A loop proline, flanked by a serine and a second proline, was the most distinctive residue of the binding site on this DUF6881 domain-containing protein from Actinomyces. Both chains of the starting binder, an antibody Fv, rested against it. Every structure and outcome described here was computed, and none was measured in a laboratory.

Target: MSQYILSDWRSDDPENPFIVFVQIDSERYLERIINVFRDGRVEIESLWEEDPINISPPVPELQFINDQDEFTACYTTASLFETTWKEATDTRRLSPTSVNNLMQTLHNPDQGSGSA

Starting Fv: VH: QVQLVESGGGVVRPGRSLRLSCAASGFAFSDFNINWVRQAPGKGLEWVAYIRPSSRRKYYRDSVKGRFTISRDDSKNTLYLQMNSLRTEDTAVYYCARFQNWPGTDPSEEDQGSVWGLGTTVTVSS VL: DIVMTQSPLSLSVTPGEPASISCRSSQSLLYIFALYMLDWYLQKPGHSPQLLIYLASDRASGVPDRFSGSGSGTEYTLKISRVEAEDVGVYYCMQDVTKPITFGQGTKLEIK

In silico complex, binder last:
């Protein structure tokens, strides 16, 4: 089954995304990437097509990512990823509401557990 | 310690086959993707193929697709390269290699580094 | 395929002097989480390649600190602050951000 990693990249360089949201396979290889920039632009990539020779190393473990001062990362849900992917694909942007939701999820990962 | 040892090279005529082996020791072979890289005489390095640990997904350079098959036997800690329909341009030293993983792949392992064998020579000549 | 272009292809260096080798890629080697997937190898005469630098700037275990790597995006540099006789060989850059994995054409370093 796929896993989903949401991360905050606290870079000052506007050419770098500040949110990096990825889907990985059971061996931790990238399948889809959403890069979100501070002005709301997104860049997306799908690495599923035609078993492409496109990604070599598996994605680092969550601890390695979080050990870097400029990153905060968490696992999250397929539902959040698919919703974000659809908005990014449809518009090439994320709304401020969508961005705020990602940031709240990332910095408060427990908060959605009571939504039955 | 951590070691990769290639074997199976030789001199063959075009159109023939060879099977290369790469024996691994000193590390958890089943956790790593492993590569074949070749170097023709007097030339640079050229990646040939690699195989992922669990899914056994295989990737090849275009010039060898359909002719070469990479495989692994994790119970024997051994990587293989079956080379069919050999051509003179396949003449090279063949290395098996584990490339450097970064610390996030398996933080409990002490040895995450690059490992190359000494190579095995394949000569394809008429 | 990502094309890796090294410069120079050959250099002769007096022992104790610095050396610098550049590697340019046809597209960015940025992977994810600020990782630039550029490795440097040295192949000494008669030996298999040995890793010097990975992730553009991290020294591999046992590599002397006179070796340093830098760069990002499409331009990368290997520097040797003080060349020694044991540094003779061919230097290769390698990208591992996408398959096929590709190497630069090599830089032969000789002692004057």
């Amino acid at each position: 089954m796929s896993q989903y990693i949401l991360s905050d990249w606290r870079s000052d360089d506007p050419e770098n995304p500040f949110i990096v949201f990825v889907q990985i396979d059971s061996e931790r290889y990238l399948e889809r990437i959403i890069n979100v920039f501070r002005d709301g632009r997104v860049e997306i990539e799908s690495l599923w097509e035609e078993d492409p020779i496109n990604i070599s190393p598996p994605v680092p473990e969550l601890q390695f990512i979080n050990d870097q001062d400029e990153f905060t990362a968490c696992y999250t849900t397929a539902s959040l990823f698919e919703t974000t992917w659809k908005e990014a694909t449809d518009t090439r942007r994320l709304s401020p509401t969508s961005v705020n939701n990602l940031m709240q999820t990332l910095h408060n990962p427990d908060q959605g557990s009571g939504s039955a | 310690q951590v070691q990769l040892v290639e074997s199976g090279g030789g001199v063959v005529r075009p159109g023939r086959s060879l099977r290369l082996s790469c024996a691994a020791s000193g590390f958890a072979f089943s956790d790593f993707n492993i590569n074949w890289v070749r170097q023709a005489p007097g030339k640079g390095l050229e990646w040939v193929a690699y195989i992922r640990p669990s899914s056994r997904r295989k990737y090849y350079r275009d010039s060898v697709k359909g002719r070469f098959t990479i495989s692994r036997d994790d119970s024997k800690n051994t990587l293989y390269l079956q080379m069919n329909s050999l051509r003179t341009e396949d003449t090279a030293v063949y290395y098996c290699a584990r490339f450097q993983n970064w610390p996030g792949t398996d933080p409990s392992e002490e040895d995450q580094g690059s490992v190359w064998g000494l190579g095995t020579t394949v000569t394809v000549s008429s | 395929d990502i094309v890796m272009t090294q410069s120079p292809l050959s250099l002769s260096v007096t022992p104790g002097e610095p050396a610098s080798i550049s590697c340019r890629s046809s597209q960015s080697l940025l992977y994810i989480f600020a990782l630039y997937m550029l490795d440097w190898y040295l192949q000494k005469p008669g030996h298999s390649p040995q890793l010097l630098i990975y992730l553009a700037s991290d020294r591999a275990s046992g590599v002397p600190d006179r070796f340093s790597g830098s760069g990002s995006g499409t331009e990368y540099t290997l520097k040797i602050s003080r060349v020694e006789a044991e540094d003779v060989g061919v230097y290769y850059c390698m990208q591992d951000v996408t398959k096929p994995i590709t190497f630069g054409q090599g830089t032969k370093l000789e002692i004057k």

Binder residues carry H: or L: for the heavy or light chain and are numbered sequentially along each; target residues have no prefix. Around that proline, Pro57, CDR-L1 covered a nonpolar surface including Val20, Leu30, Ile65 and Phe71. CDR-H3 lay on Pro60 and Phe64, CDR-L3 met the loop from Ile53 to Ser56, and CDR-H2 faced the acidic Asp25 and Glu27. Each mutant was made from the working design, the best so far, and compared with it.

## Mutant 1: H:50 and L:100

H:tyrosine 50 to proline replaced a ring that grazed Tyr29, Ile55 and Ser56, while L:proline 100 to alanine changed a residue without steady contact. The mutant was predicted to bind on par with the working design and was set aside. H:Pro50 and H:Trp47 settled on Ile55, and H:Asn33 lost its hydrogen bond to Tyr29, so gains and losses may have balanced.

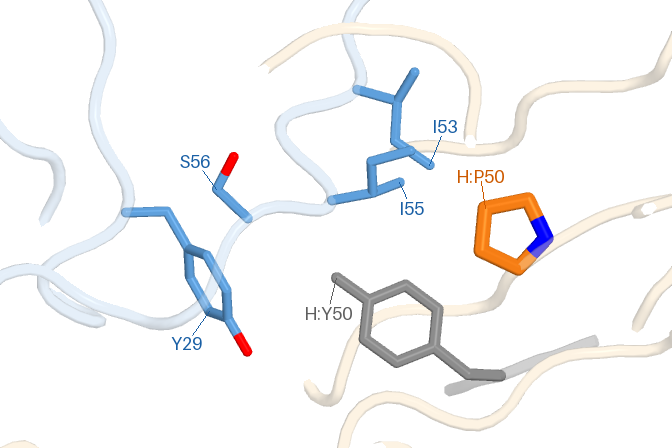
H:tyrosine 50 to proline beside Tyr29 and Ile55, with the old side chain gray, the new one orange and target residues blue. Dashes in these pictures mark polar contacts in a single prediction; the text goes by what most predictions agree on, which may be fewer bonds.

## Mutant 2: H:103 and L:31

H:proline 103 to alanine altered a contact with Phe64, and L:tyrosine 31 to valine removed a ring that touched Leu30 and Pro57 and hydrogen-bonded to the latter's backbone. Once both were introduced, predicted binding weakened, and the pair was dropped. Both replacements only brushed the target, probably being too small to cover the same surface.

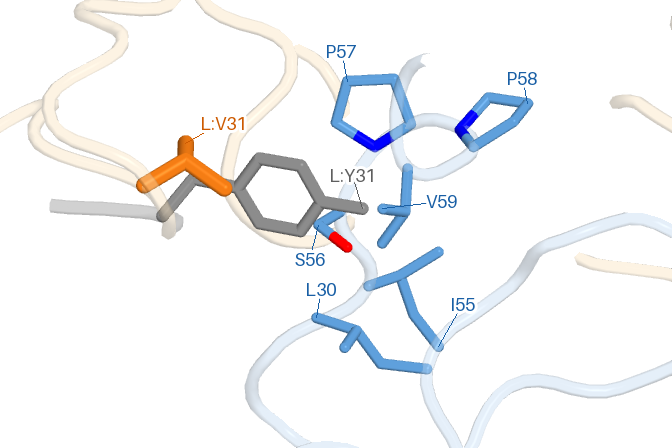
L:tyrosine 31 to valine near Leu30, Ser56 and Pro57.

## Mutant 3: H:52 and L:37

H:arginine 52 to lysine changed a residue that formed salt bridges with Asp25 and Glu27 and leaned on Tyr29; L:methionine 37 to serine shortened one touching Pro57. This mutant was expected to show weaker binding and was discarded. Lysine kept the charge and the Tyr29 contact but neither bridge, serine fell short of Pro57, and H:Asn33 lost its hydrogen bond. Either swap could have been responsible.

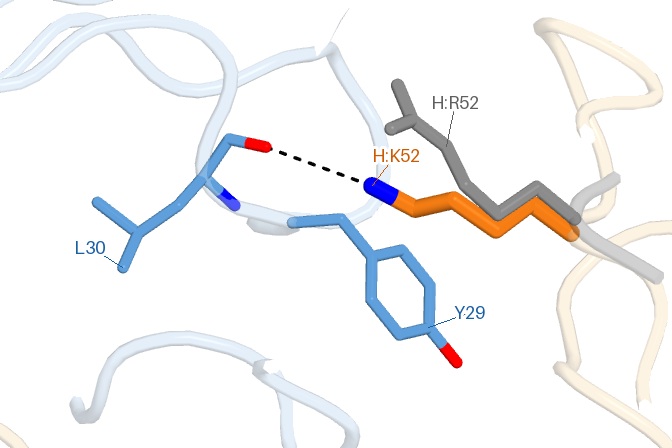
H:arginine 52 to lysine near Tyr29 and Leu30, with the old binder laid onto the new pose.

## Mutant 4: H:52 and L:32

H:arginine 52 to valine replaced the same partner of Asp25, Glu27 and Tyr29, while L:isoleucine 32 to phenylalanine enlarged a residue seated on Val20, Val22 and Leu30. The swaps greatly reduced predicted affinity and were rejected. The complex could not be placed reliably, so contacts offered no explanation.

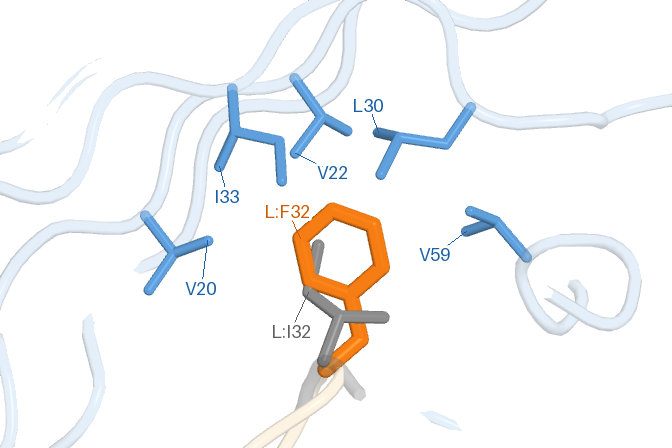
L:isoleucine 32 to phenylalanine with Val20, Val22 and Leu30.

## Mutant 5: L:37 and L:96

L:methionine 37 to phenylalanine changed a neighbor of Pro57, and L:aspartate 96 to serine changed a residue joined to Ser56 by a backbone hydrogen bond. The mutant was no different in modelled binding and was not retained. Phenylalanine still covered Pro57, suggesting that another nonpolar group could serve there. Serine made only faint contact, while H:Lys65 gained a salt bridge to Asp51.

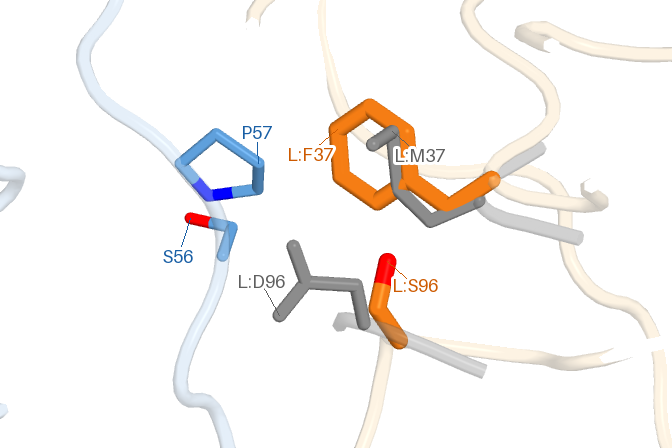
L:aspartate 96 to serine and L:methionine 37 to phenylalanine beside Ser56 and Pro57.

## Mutant 6: L:32 and L:33

L:isoleucine 32 to valine trimmed the side chain on Val20, Val22 and Leu30; L:phenylalanine 33 to histidine replaced a ring among Ser7, Val59, Pro60, Ile65 and Phe71. The prediction was for a poorer binder, so neither was kept. Valine merely skimmed the surface, and histidine hydrogen-bonded to Ser7 but gave up Val59 and Pro60. The polar bond probably did not repay the lost packing.

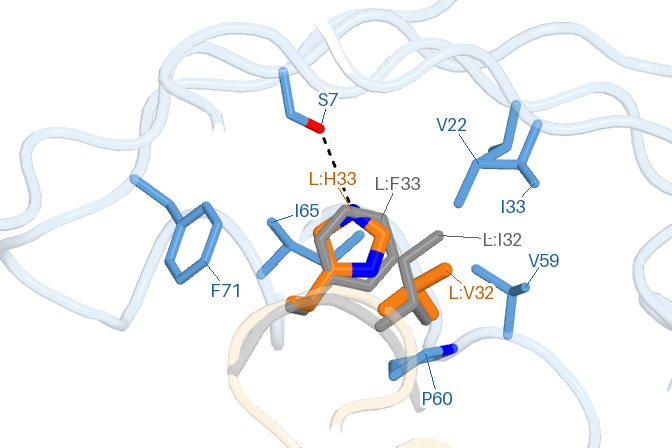
L:phenylalanine 33 to histidine and L:isoleucine 32 to valine among Ser7, Val22, Ile65 and Phe71.

## Mutant 7: H:55 and H:102

H:serine 55 to tyrosine altered a hydrogen-bond partner of Glu27, and H:tryptophan 102 to leucine removed a ring spanning Pro57, Val59 and Pro60. With both introduced, computed binding became neither tighter nor weaker, and the working design stood. Leucine retained only Pro57, whereas tyrosine lay against Asp25 and Glu27 and hydrogen-bonded to Ser26, perhaps compensating.

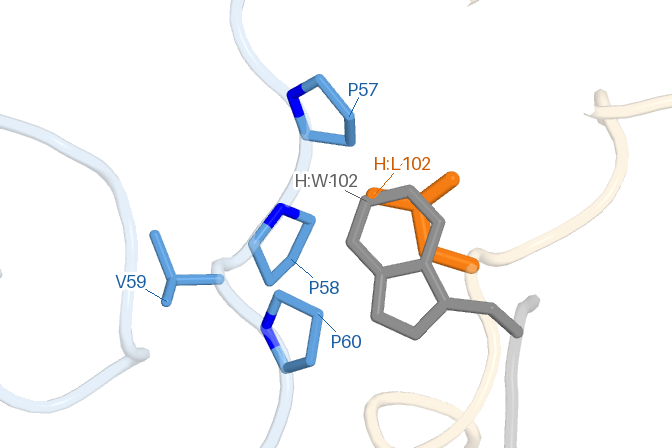
H:tryptophan 102 to leucine over Pro57, Val59 and Pro60.

## Mutant 8: H:57 and L:100

H:arginine 57 to asparagine and L:proline 100 to valine both replaced residues lacking stable target contacts. The mutant was expected to match the working design in binding and was left behind. Asparagine stayed clear and valine just reached Ile55, consistent with peripheral positions. L:Val97 gained a backbone hydrogen bond to Ser56 without evident benefit.

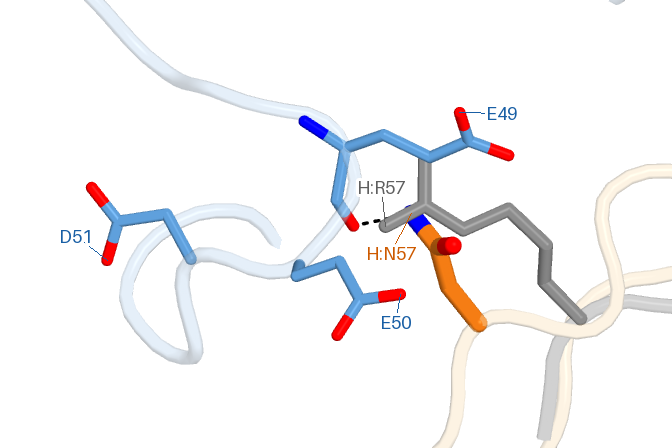
H:arginine 57 to asparagine with Glu49, Glu50 and Asp51.

## Mutant 9: L:34 and L:96

L:alanine 34 to phenylalanine enlarged a residue against Trp9 and Phe71, and L:aspartate 96 to serine again changed the partner of Ser56. The swaps lowered predicted affinity and were dropped. Phenylalanine touched the same two rings, and serine again made little contact. Because that serine had been tolerated in mutant 5, bulk at L:34 was the likelier cause.

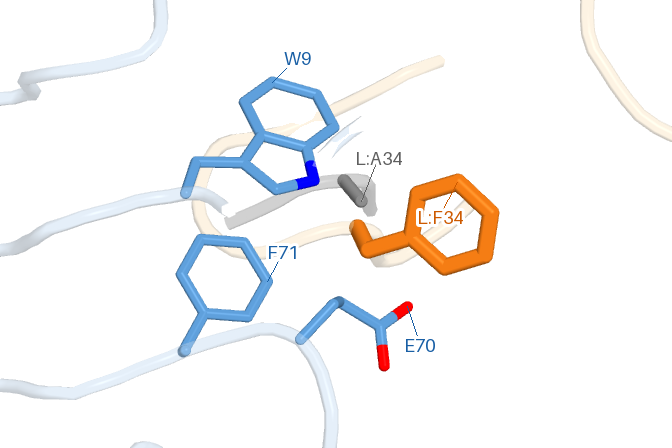
L:alanine 34 to phenylalanine beside Trp9 and Phe71.

## Mutant 10: H:59 and L:98

H:tyrosine 59 to phenylalanine modified a ring on Ile53, and L:threonine 98 to lysine replaced a residue hydrogen-bonded to the Ile53 backbone. This mutant was much like the working design in predicted binding and was not adopted. Phenylalanine now met Ile55 and lysine lay along Ile53, so nonpolar contact may have stood in for the bond.

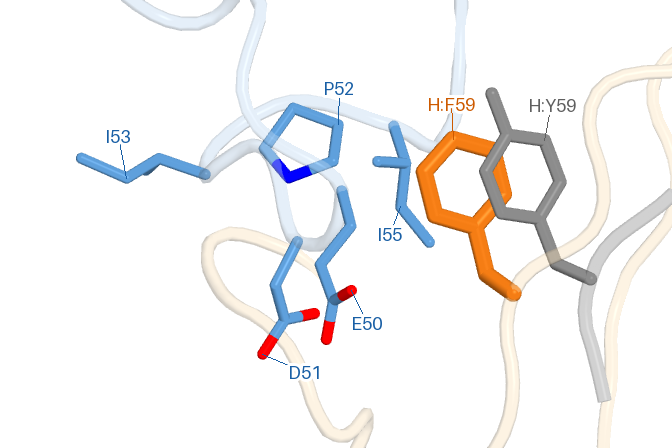
H:tyrosine 59 to phenylalanine near Ile53 and Ile55.

## Mutant 11: H:33 and L:33

H:asparagine 33 to proline replaced a hydrogen-bond partner of Tyr29, and L:phenylalanine 33 to arginine replaced the ring among Val59, Pro60, Ile65 and Phe71. The result was predicted to be a far poorer binder and was rejected. Proline scarcely reached Tyr29. Arginine touched Ile65, Gln68 and Phe71 and bonded to the Ile65 backbone, but left Ser7, Val59 and Pro60. Charge in this nonpolar pocket was probably costly, though the proline may have contributed.

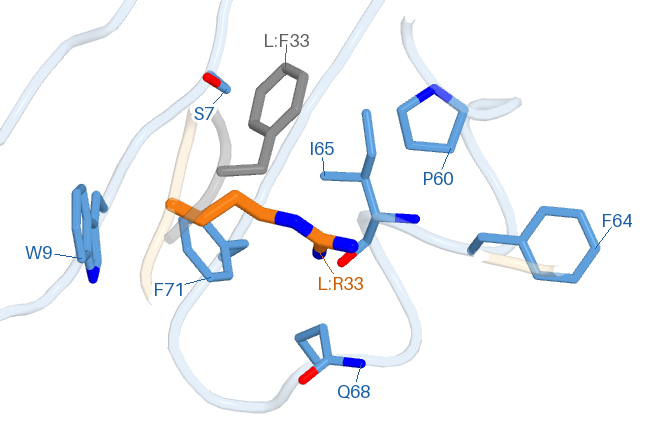
L:phenylalanine 33 to arginine among Pro60, Ile65, Gln68 and Phe71.

## Mutant 12: H:50 and L:98

H:tyrosine 50 to isoleucine changed the ring grazing Tyr29, Ile55 and Ser56, and L:threonine 98 to tyrosine changed the partner of the Ile53 backbone. Once they were in place, modelled binding was neither stronger nor weaker, and neither was carried forward. Isoleucine brushed Ile55 and tyrosine rested on Ile53 and Asn54, suggesting that this edge accepted varied side chains.

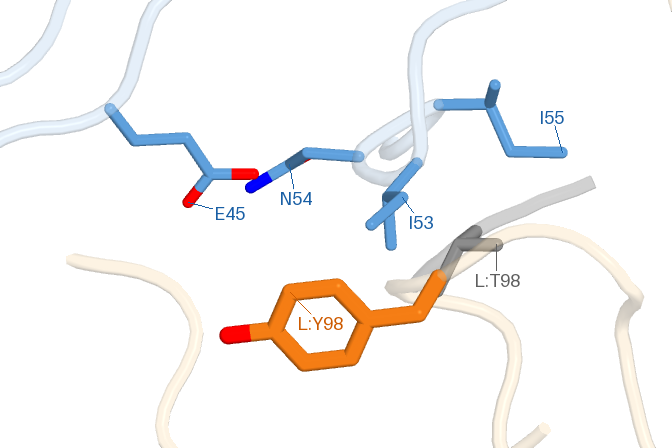
L:threonine 98 to tyrosine beside Ile53 and Asn54.

## Mutant 13: L:97 and L:99

L:valine 97 to leucine and L:lysine 99 to histidine changed two residues in loose contact with Asn54, Ile55 and Ser56. The mutant was expected to show stronger binding and became the working design. Leucine formed a backbone-to-backbone hydrogen bond with Ser56; histidine formed another with Asn54 and leaned on Ser56. H:Trp102 added Pro58, while H:Arg52 lost its bridge to Glu27. The swaps plausibly helped CDR-L3 pair with the target's exposed main chain, although their separate contributions were unresolved.

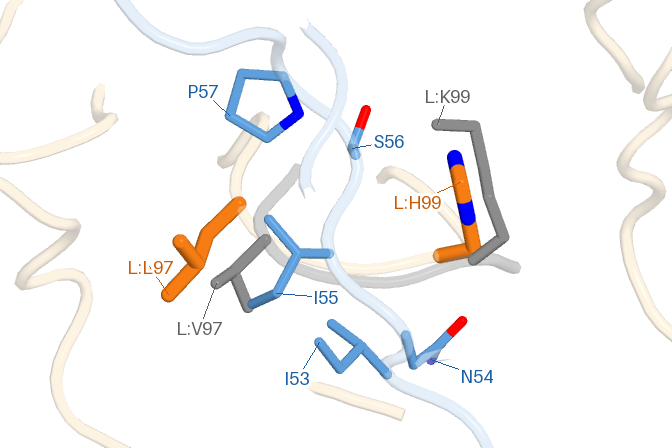
L:lysine 99 to histidine and L:valine 97 to leucine along Asn54, Ile55 and Ser56.

## Mutant 14: L:31 and L:33

L:tyrosine 31 to leucine removed a ring that now touched Leu30, Ile55 and Pro57 and bonded to the backbones of Pro57 and Pro58. L:phenylalanine 33 to lysine removed the ring on Val59, Pro60, Ile65 and Phe71. The swaps sharply reduced predicted affinity and were discarded. The binder shifted: leucine kept only Pro57, lysine strayed toward Gln68, Asp69 and Glu70, and H:Pro103 and L:Ala34 lost their packing. Together, the two rings had probably anchored CDR-L1.

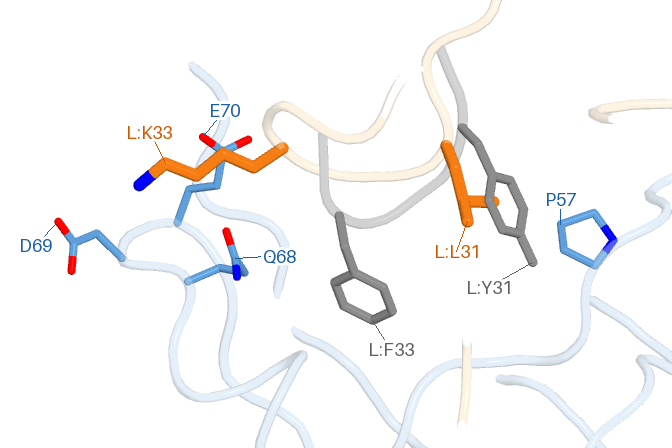
L:phenylalanine 33 to lysine and L:tyrosine 31 to leucine with Pro57, Gln68 and Glu70, the old binder overlaid on the new pose.

## Mutant 15: L:33 and L:34

L:phenylalanine 33 to tyrosine added a hydroxyl to the ring on Val59, Pro60, Ile65 and Phe71, and L:alanine 34 to serine added one beside Trp9 and Phe71. This mutant was a stronger binder in prediction and became the working design. Tyrosine preserved the ring's contacts, and serine retained only Phe71. The contacts did not explain the gain.

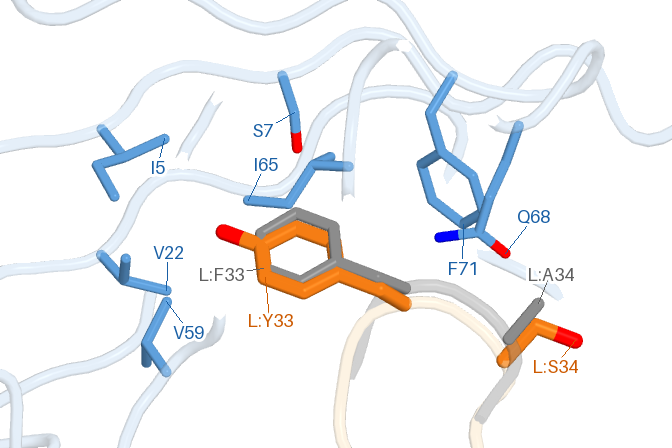
L:phenylalanine 33 to tyrosine and L:alanine 34 to serine among Ser7, Val59, Ile65 and Phe71.

## Preferences of the site

The best design was mutant 15, which carried L:Tyr33, L:Ser34, L:Leu97 and L:His99 with an unchanged heavy chain. Its interface was modelled confidently, and it was predicted to bind far better than the starting Fv.

Final Fv: VH: QVQLVESGGGVVRPGRSLRLSCAASGFAFSDFNINWVRQAPGKGLEWVAYIRPSSRRKYYRDSVKGRFTISRDDSKNTLYLQMNSLRTEDTAVYYCARFQNWPGTDPSEEDQGSVWGLGTTVTVSS VL: DIVMTQSPLSLSVTPGEPASISCRSSQSLLYIYSLYMLDWYLQKPGHSPQLLIYLASDRASGVPDRFSGSGSGTEYTLKISRVEAEDVGVYYCMQDLTHPITFGQGTKLEIK

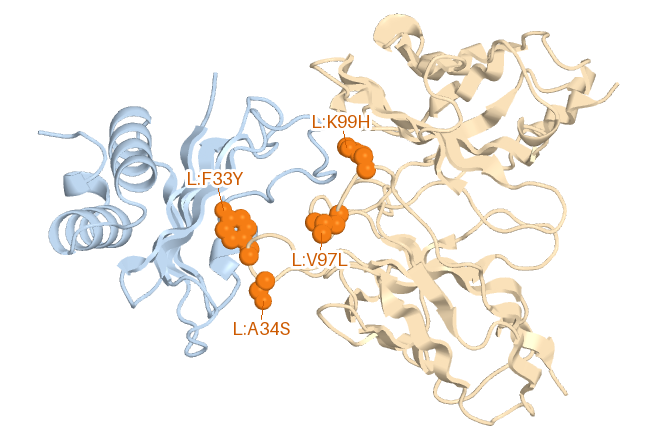
The final complex, with the target pale blue, the binder pale orange and side chains differing from the start as orange spheres.

The predictions favored an interface carried by CDR-L1: tyrosine at L:31 to cover Pro57 and bond to the adjoining backbone, phenylalanine or tyrosine at L:33 against Ile65 and Phe71, and a small residue at L:34. In CDR-L3, they favored L:Leu97 and L:His99 together, pairing with the main chain of Ser56 and Asn54. H:Arg52 and L:Ile32 appeared best left alone, although the arginine ended up resting on Tyr29 without its salt bridges. Positions H:50, H:57, H:59, L:98 and L:100 tolerated change.

Because every swap came paired with another, these assignments remained inferences. With that reservation, the predictions argued against smaller aliphatic residues at L:31, bulk at L:34, and histidine or, above all, a positive charge at L:33.